Engineer: The target is hydroxymethylglutaryl-CoA reductase from an Anaerolineae bacterium, possibly just one domain of it.

Target sequence: MAVPSFLLKKLYIKGSLKNTAQGFELALKNNLAPGSLIGLGPLKIDETEYPPSAVTMVTPQGEFKGDQVSSKSPLTFAMNTEVKIRVQGEPISEGTHHIVFSVLTREVGRIEFDLTDNLTP

Starting minibinder: NEEEEEDEEEQRKFKKYLKRYIKKEYAGMKEAREILRLALRIVNGGEFDEEDLEDFDNVEDLDEEELELMQRYMIFLETLASVTLKQIRALQ

Structure prediction before any mutation:
Amino acid sequence: MAVPSFLLKKLYIKGSLKNTAQGFELALKNNLAPGSLIGLGPLKIDETEYPPSAVTMVTPQGEFKGDQVSSKSPLTFAMNTEVKIRVQGEPISEGTHHIVFSVLTREVGRIEFDLTDNLTP
Amino acid sequence: NEEEEEDEEEQRKFKKYLKRYIKKEYAGMKEAREILRLALRIVNGGEFDEEDLEDFDNVEDLDEEELELMQRYMIFLETLASVTLKQIRALQ
Repeated sequence: MAVPSFLLKKLYIKGSLKNTAQGFELALKNNLAPGSLIGLGPLKIDETEYPPSAVTMVTPQGEFKGDQVSSKSPLTFAMNTEVKIRVQGEPISEGTHHIVFSVLTREVGRIEFDLTDNLTP
Repeated sequence: NEEEEEDEEEQRKFKKYLKRYIKKEYAGMKEAREILRLALRIVNGGEFDEEDLEDFDNVEDLDEEELELMQRYMIFLETLASVTLKQIRALQ
């Protein structure tokens, strides 16, 4: 693994998991190093996988669908910026959830990390 | 719990690799200690512990297994060091 898991977990904004009208959302903040995302893997919540096509990333530069992120159309994740991840799907139940991220970066290749967060009303 | 203890151990080991990397790759540079200070602040989540710098001159040698693990992090270690060096020089 090219980046320690304990650091990757710090990207996640604890408490950001919440339901929306079209599904749910959560957020990351880049407090580590500049990155170029050139692909998204599926997002996993508990036993459910969400394909990149169900994901919209809301960034300071605009909104981008997860399946449109590629080496030809990279998404810059600058230092100290926040990205909101909107997921189209069923609402998430209250309580603790296990979240798994998988992304391909130009700088360090594929990174994968997991964590837990609690969804509160 | 078990996961928190594993994360703390991983962090402790990564700090050792970072100190070793900077001591070797930035040897003789006047900025070396400040590079380490800023990089450790990132690793610690924005906080800095002065004790982290106290053993910089006496960083232990890495065994063969540790060297392999440090090599897996080399691109990230270089990125972290170069970002902090750029920040230091921008303030000068």

Analyst: All structures and binding effects here are model predictions, not experimental findings.

Engineer: The first step mutates the binder with E10R, Q11I and I42L. What happens?

Analyst: Predicted affinity falls sharply. In binder helix 1, E10 lies against target P4, S5 and F6 and hydrogen-bonds to the backbone of S5 and F6. Arginine keeps only the F6 contact. I11 still meets target F6, and L42 adds target L7 to L32. Losing the carboxylate's hydrogen bonds is a plausible cause, though the mutations aren't separated.

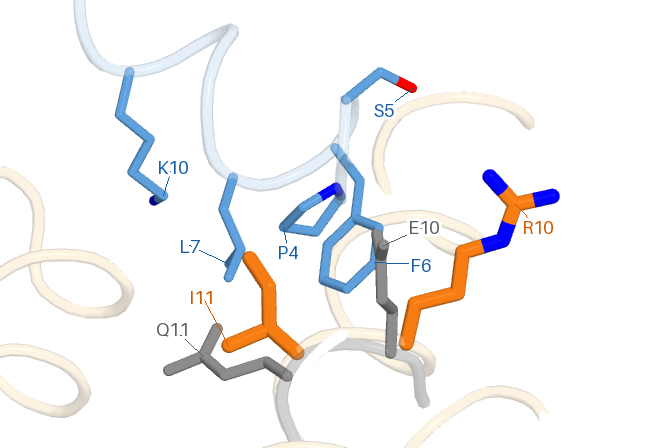
Binder E10R and Q11I near target P4, S5, F6, L7 and K10, with old side chains gray, new ones orange and target residues blue. Only one of the repeated predictions is pictured each time, with dashes for its possible hydrogen bonds; the description keeps to bonds found in a majority of the models.

Engineer: What about V43Y, in helix 2?

Analyst: It is strongly disfavored by the calculation. Valine rests against target F6, while the tyrosine variant cannot be placed reliably on the target. The ring may be too large for that space.

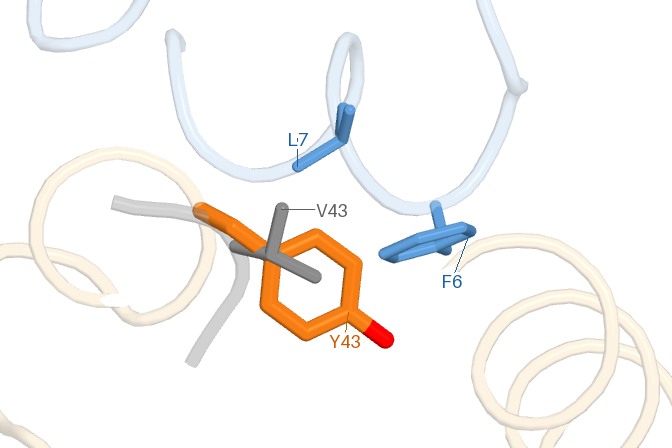
Binder V43Y beside target F6 and L7.

Engineer: And E3D, I42L and L80E together?

Analyst: They are predicted to be very damaging. Binder E3 starts with a salt bridge to target K9, I42 contacts target L32, and L80 grazes that same leucine. The variant's binding mode is uncertain. A charge beside L32 could be costly, but I can't single it out.

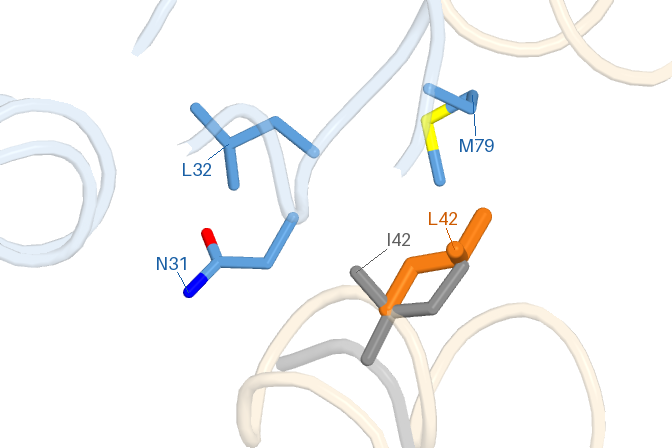
Binder I42L with target N31, L32 and M79.

Engineer: How does M74H do in helix 4?

Analyst: It is predicted to be tolerated, with no clear gain, so we keep the starting design. Neither side chain steadily contacts the target, although binder R72 now reaches target M1.

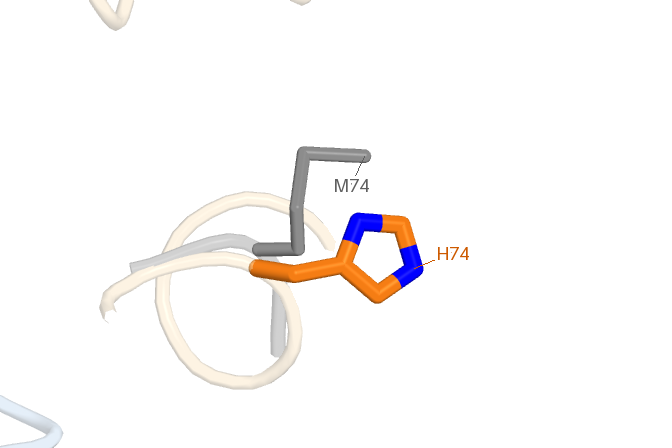
Binder M74H, with no target residue near enough to draw.

Engineer: What does F76Q do in that helix?

Analyst: Predicted affinity drops steeply. The phenylalanine covers target V3, P4 and L7, and with glutamine the complex has no dependable arrangement. A polar amide is probably a poor partner for that hydrophobic patch.

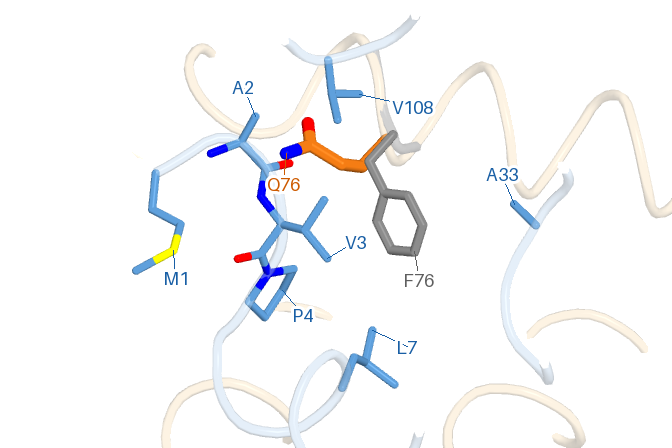
Binder F76Q, laid onto the earlier design's pose, with target M1, A2, V3, P4, L7, A33 and V108.

Engineer: Next is Y17I, in helix 1.

Analyst: The calculation favors it, and it becomes the current lead. Neither tyrosine nor isoleucine holds a steady target contact, but binder V43 gains target L7 and binder R72 gains target M1. The benefit may be indirect, through how the helices settle together.

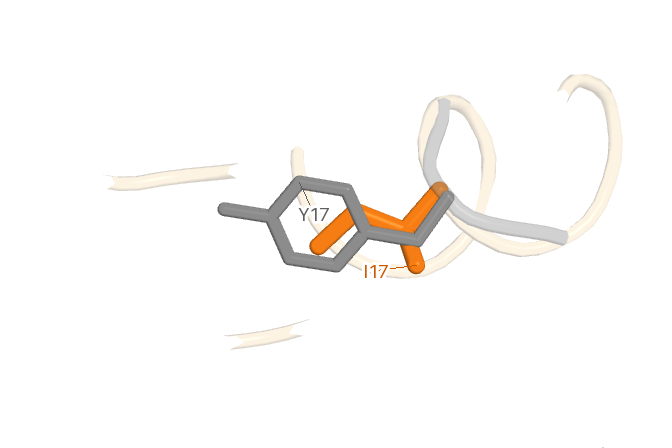
Binder Y17I, with no target residue within drawing range.

Engineer: Suppose we add E3K, E10I and F76N.

Analyst: That set is heavily disfavored by the calculation, and no trustworthy complex emerges. It removes the acid paired with target K9, the carboxylate bonded to the backbone of target S5 and F6, and the ring over target V3, P4 and L7. Any of these could contribute.

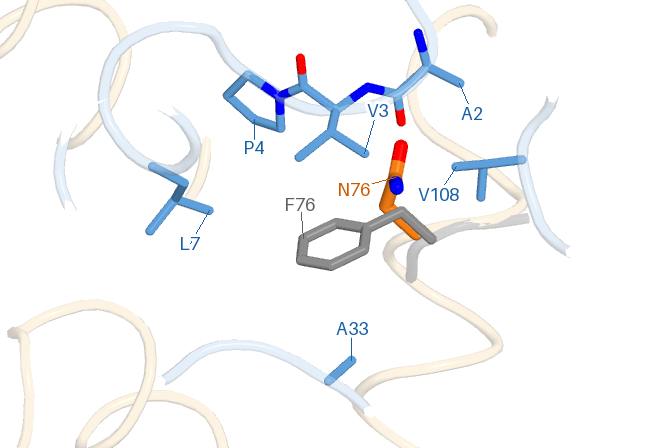
Binder F76N, laid onto the earlier design's pose, with target A2, V3, P4, L7, A33 and V108.

Engineer: What about F14L alone, in helix 1?

Analyst: Predicted affinity falls a long way. Leucine touches target P4, F6 and L7 just as phenylalanine does, but binder E10 loses its contacts with P4 and S5, including the hydrogen bond to the S5 backbone. I infer that the larger ring holds this target segment where E10 can engage it.

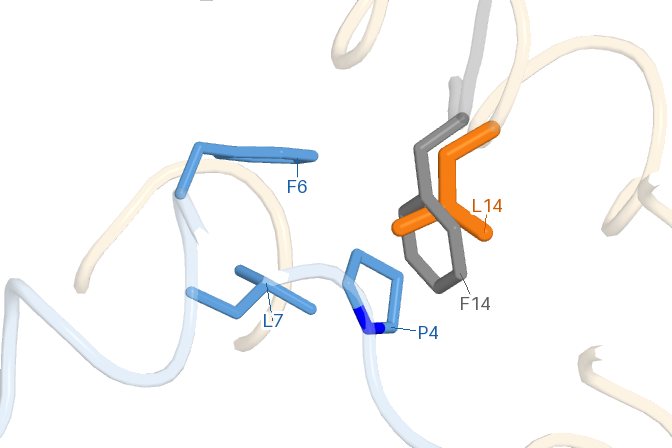
Binder F14L against target P4, F6 and L7.

Engineer: How do Q11K and I75A fare?

Analyst: The pair is predicted to be advantageous and joins the current lead. Binder position 11 keeps target F6, and the smaller A75 keeps target V108. Binder V43 trades its contact with target L7 for a backbone hydrogen bond to target K10. However, the new lysine also sits near the like charge of K10, so the source of the gain is unclear.

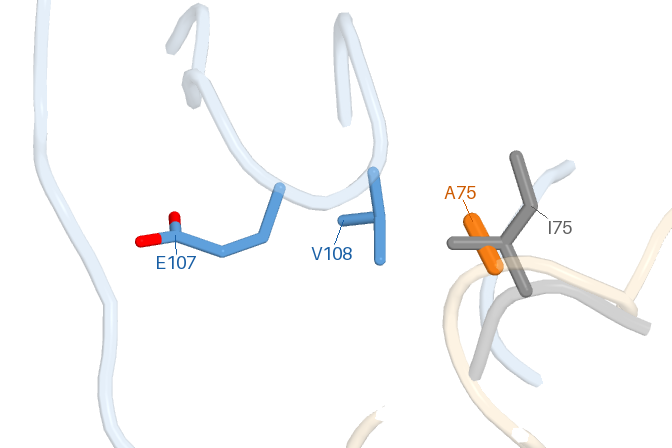
Binder I75A next to target E107 and V108.

Engineer: Then L67A, T79V and V83S, all in helix 4?

Analyst: Predicted affinity rises, and all three are carried forward. Binder T79 only brushes target A33 and E107, whereas valine settles against E107. S83 retains target P34, and position 67 has no steady contact either way. Binder K11's close approach to target K10 disappears, as does binder V43's hydrogen bond. A snugger fit at 79 may help, but the credit belongs to the set.

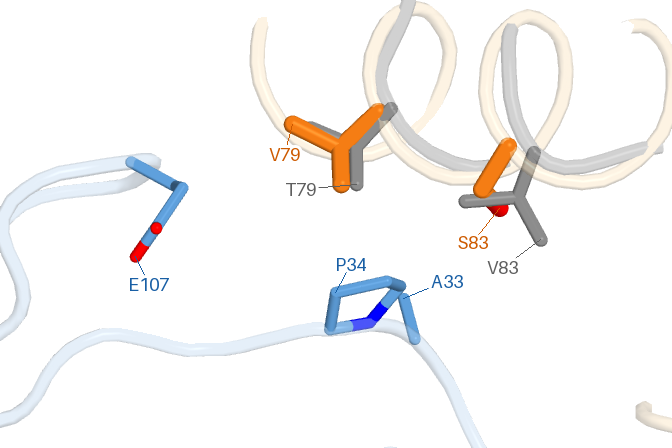
Binder T79V and V83S with target A33, P34 and E107.

Engineer: What follows from D7P with F76V?

Analyst: The calculation disfavors them. Binder D7 contacts target F6 and forms a salt bridge with target K9, while proline merely skims F6 and could disturb helix 1. Valine at 76 keeps target V3 but loses P4 and L7, probably because it is too short.

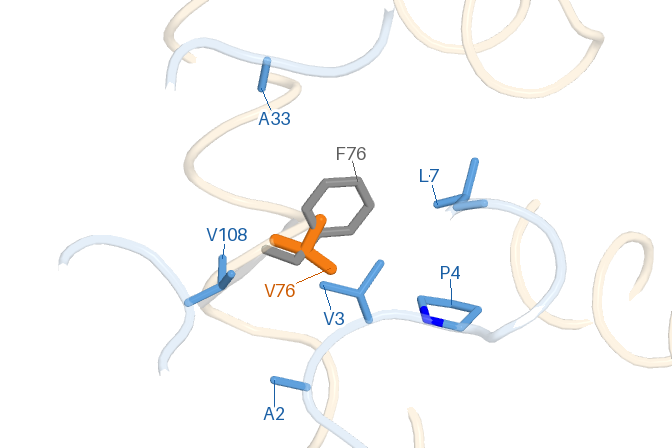
Binder F76V with target A2, V3, P4, L7, A33 and V108.

Engineer: And Y73L with V79M?

Analyst: Together they are predicted to be damaging. Leucine keeps the tyrosine's contacts with target V3 and P4 but gives up A2, and binder R72 loses target M1. Methionine extends beyond target E107 to A33 and V108, yet that wider reach doesn't rescue the pair. Coverage of the target's N-terminus may matter more.

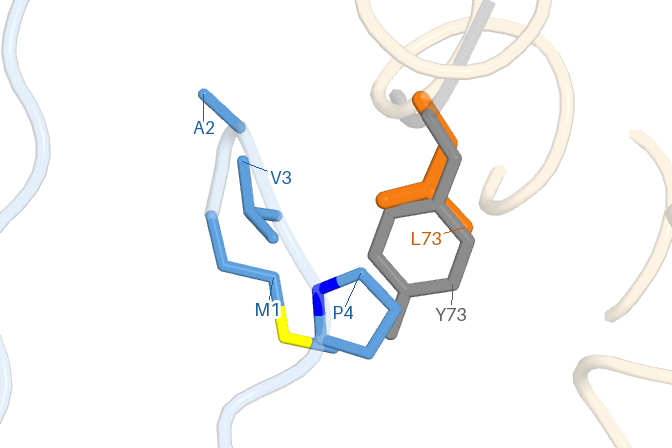
Binder Y73L beside target M1, A2, V3 and P4.

Engineer: How about E3K and Y73P?

Analyst: Here predicted affinity falls sharply. Binder K3 forfeits the salt bridge to target K9. Proline replaces the tyrosine's broad contact with a glancing one at target M1 and A2, and may distort helix 4. Binder E10 also swaps its packing against target S5 for an added hydrogen bond to it.

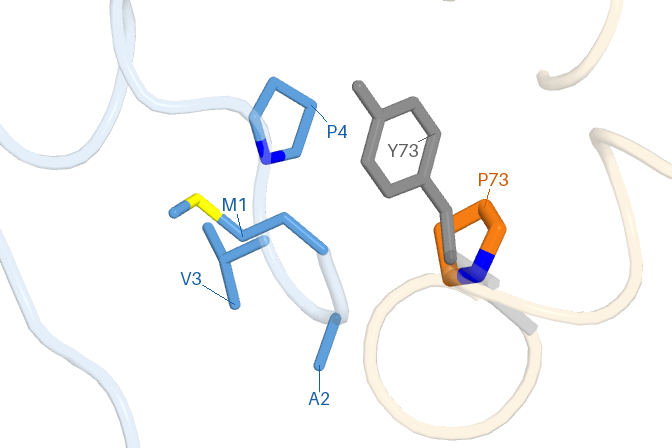
Binder Y73P beside target M1, A2, V3 and P4.

Engineer: What does F76E do on its own?

Analyst: It is predicted to be severely damaging. Glutamate retains target V3 but loses P4 and L7. As with glutamine, the likely problem is a polar group, now charged, facing a nonpolar surface.

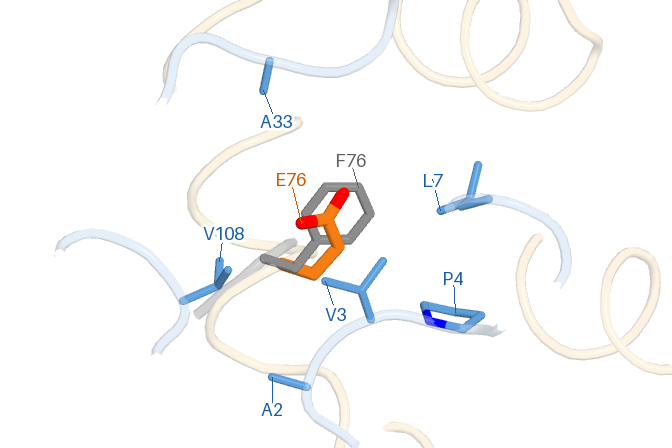
Binder F76E with target A2, V3, P4, L7, A33 and V108.

Engineer: Take E3A, N44Q and V79A.

Analyst: Predicted affinity goes down. Binder A3 cannot pair with target K9, and A79 leaves target E107, making only slight contact with A33. Binder position 44 grazes target K10 before and after, so the other two mutations are likelier causes.

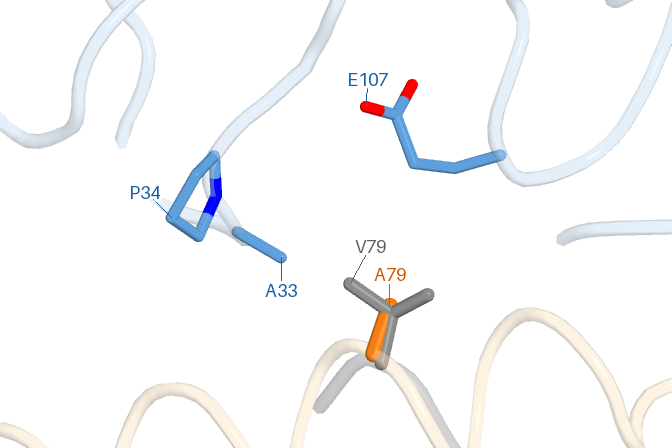
Binder V79A near target A33, P34 and E107.

Engineer: What is the effect of A75E?

Analyst: Predicted affinity is essentially unchanged, and the current lead stays. Glutamate contacts target V108 as alanine does. Unlike its neighbor at 76, this binder position accepts a charge, perhaps because the carboxylate can face solvent.

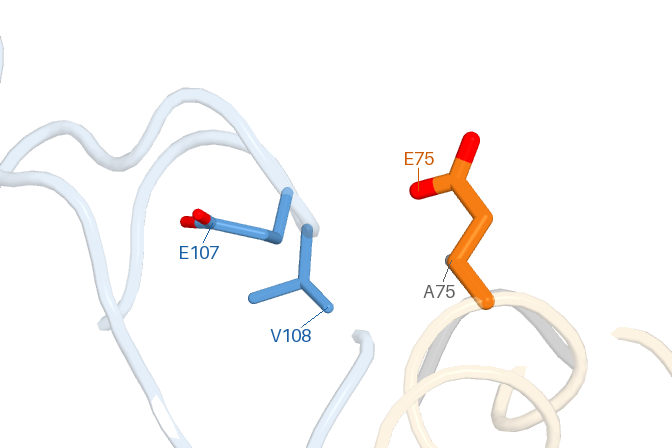
Binder A75E next to target E107 and V108.

Engineer: And K11A with R41L?

Analyst: The calculation is indifferent, so neither is kept. Alanine still touches target F6, binder position 41 has no steady target contact either way, and binder V43 regains target L7. A long side chain at 11 seems unnecessary.

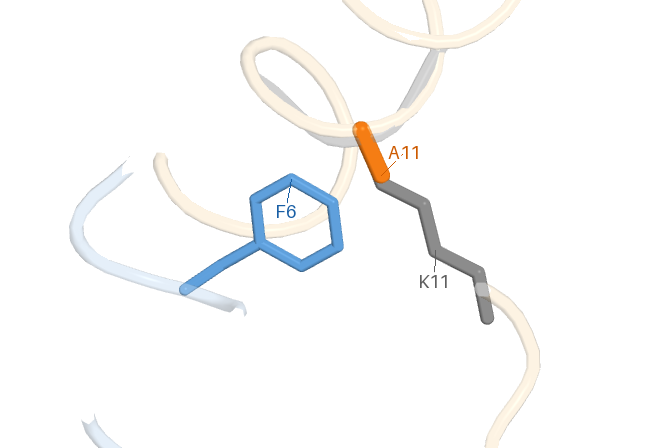
Binder K11A beside target F6.

Engineer: What about E3D, D7E and F76L?

Analyst: They are predicted to be tolerated, without displacing the current lead. Binder D3 loses target K9, but E7 preserves both its own salt bridge to K9 and the contact with target F6. Leucine at 76 keeps target V3 and exchanges P4 and L7 for L32, while binder V79 gains target A33. A sizable aliphatic group can apparently replace the ring, at least in this combination.

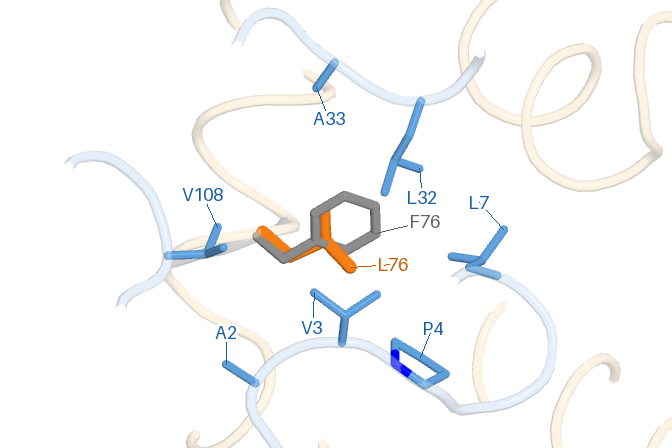
Binder F76L with target A2, V3, P4, L7, L32, A33 and V108.

Engineer: How does V43I compare?

Analyst: Predicted affinity holds about level, and valine stays. Isoleucine keeps target F6 and adds L7. The site seems to have room for an extra carbon, though not for tyrosine's ring.

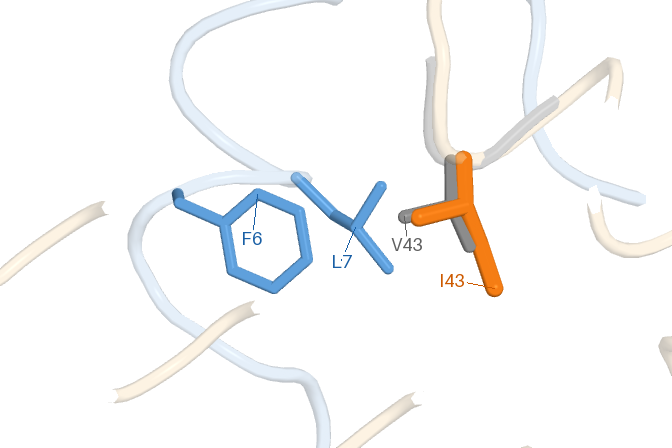
Binder V43I beside target F6 and L7.

Engineer: Which design comes out best overall?

Analyst: The one carrying Q11K, Y17I, L67A, I75A, T79V and V83S. The calculation favors it far above the start, and its predicted interface is confident.

Final sequence: NEEEEEDEEEKRKFKKILKRYIKKEYAGMKEAREILRLALRIVNGGEFDEEDLEDFDNVEDLDEEEAELMQRYMAFLEVLASSTLKQIRALQ

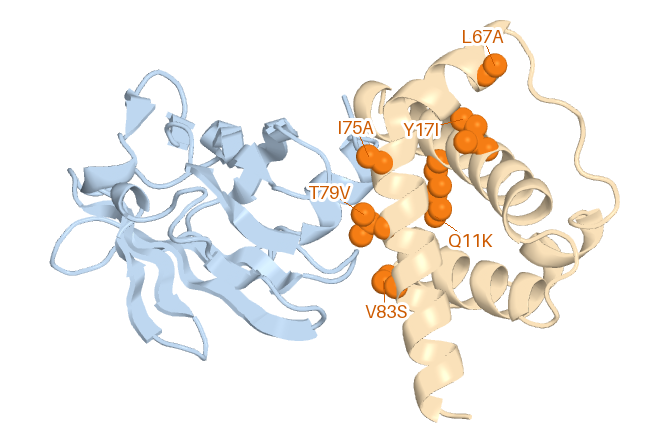
The whole final complex, with the target pale blue, the binder pale orange and side chains that differ from the start as orange spheres.

Engineer: So what does this target want from a binder?

Analyst: The predictions favor hydrophobic cover for the target's N-terminal stretch, especially V3, P4, F6 and L7. On the binder, that means phenylalanine at 14, a large nonpolar residue at 76 and a compact branched one at 43. Tyrosine at 73 and isoleucine at 42, the latter against target L32, also look worth keeping, although both change only alongside other mutations.

With the same caveat, they favor binder E10 bonded to the backbone of target S5 and F6, and an acid at 7 facing target K9. The bridge from binder E3 appears dispensable when position 7 is glutamate. The favored design also has V79 against target E107 and S83 against target P34. Binder positions 11 and 75 are permissive, and residues without steady contacts, such as 17, can still matter.

The predictions argue against polar or charged residues at 76, tyrosine at 43 and shrinking F14 to leucine. Proline in the contacting helices also looks risky, though it never appears as a lone mutation.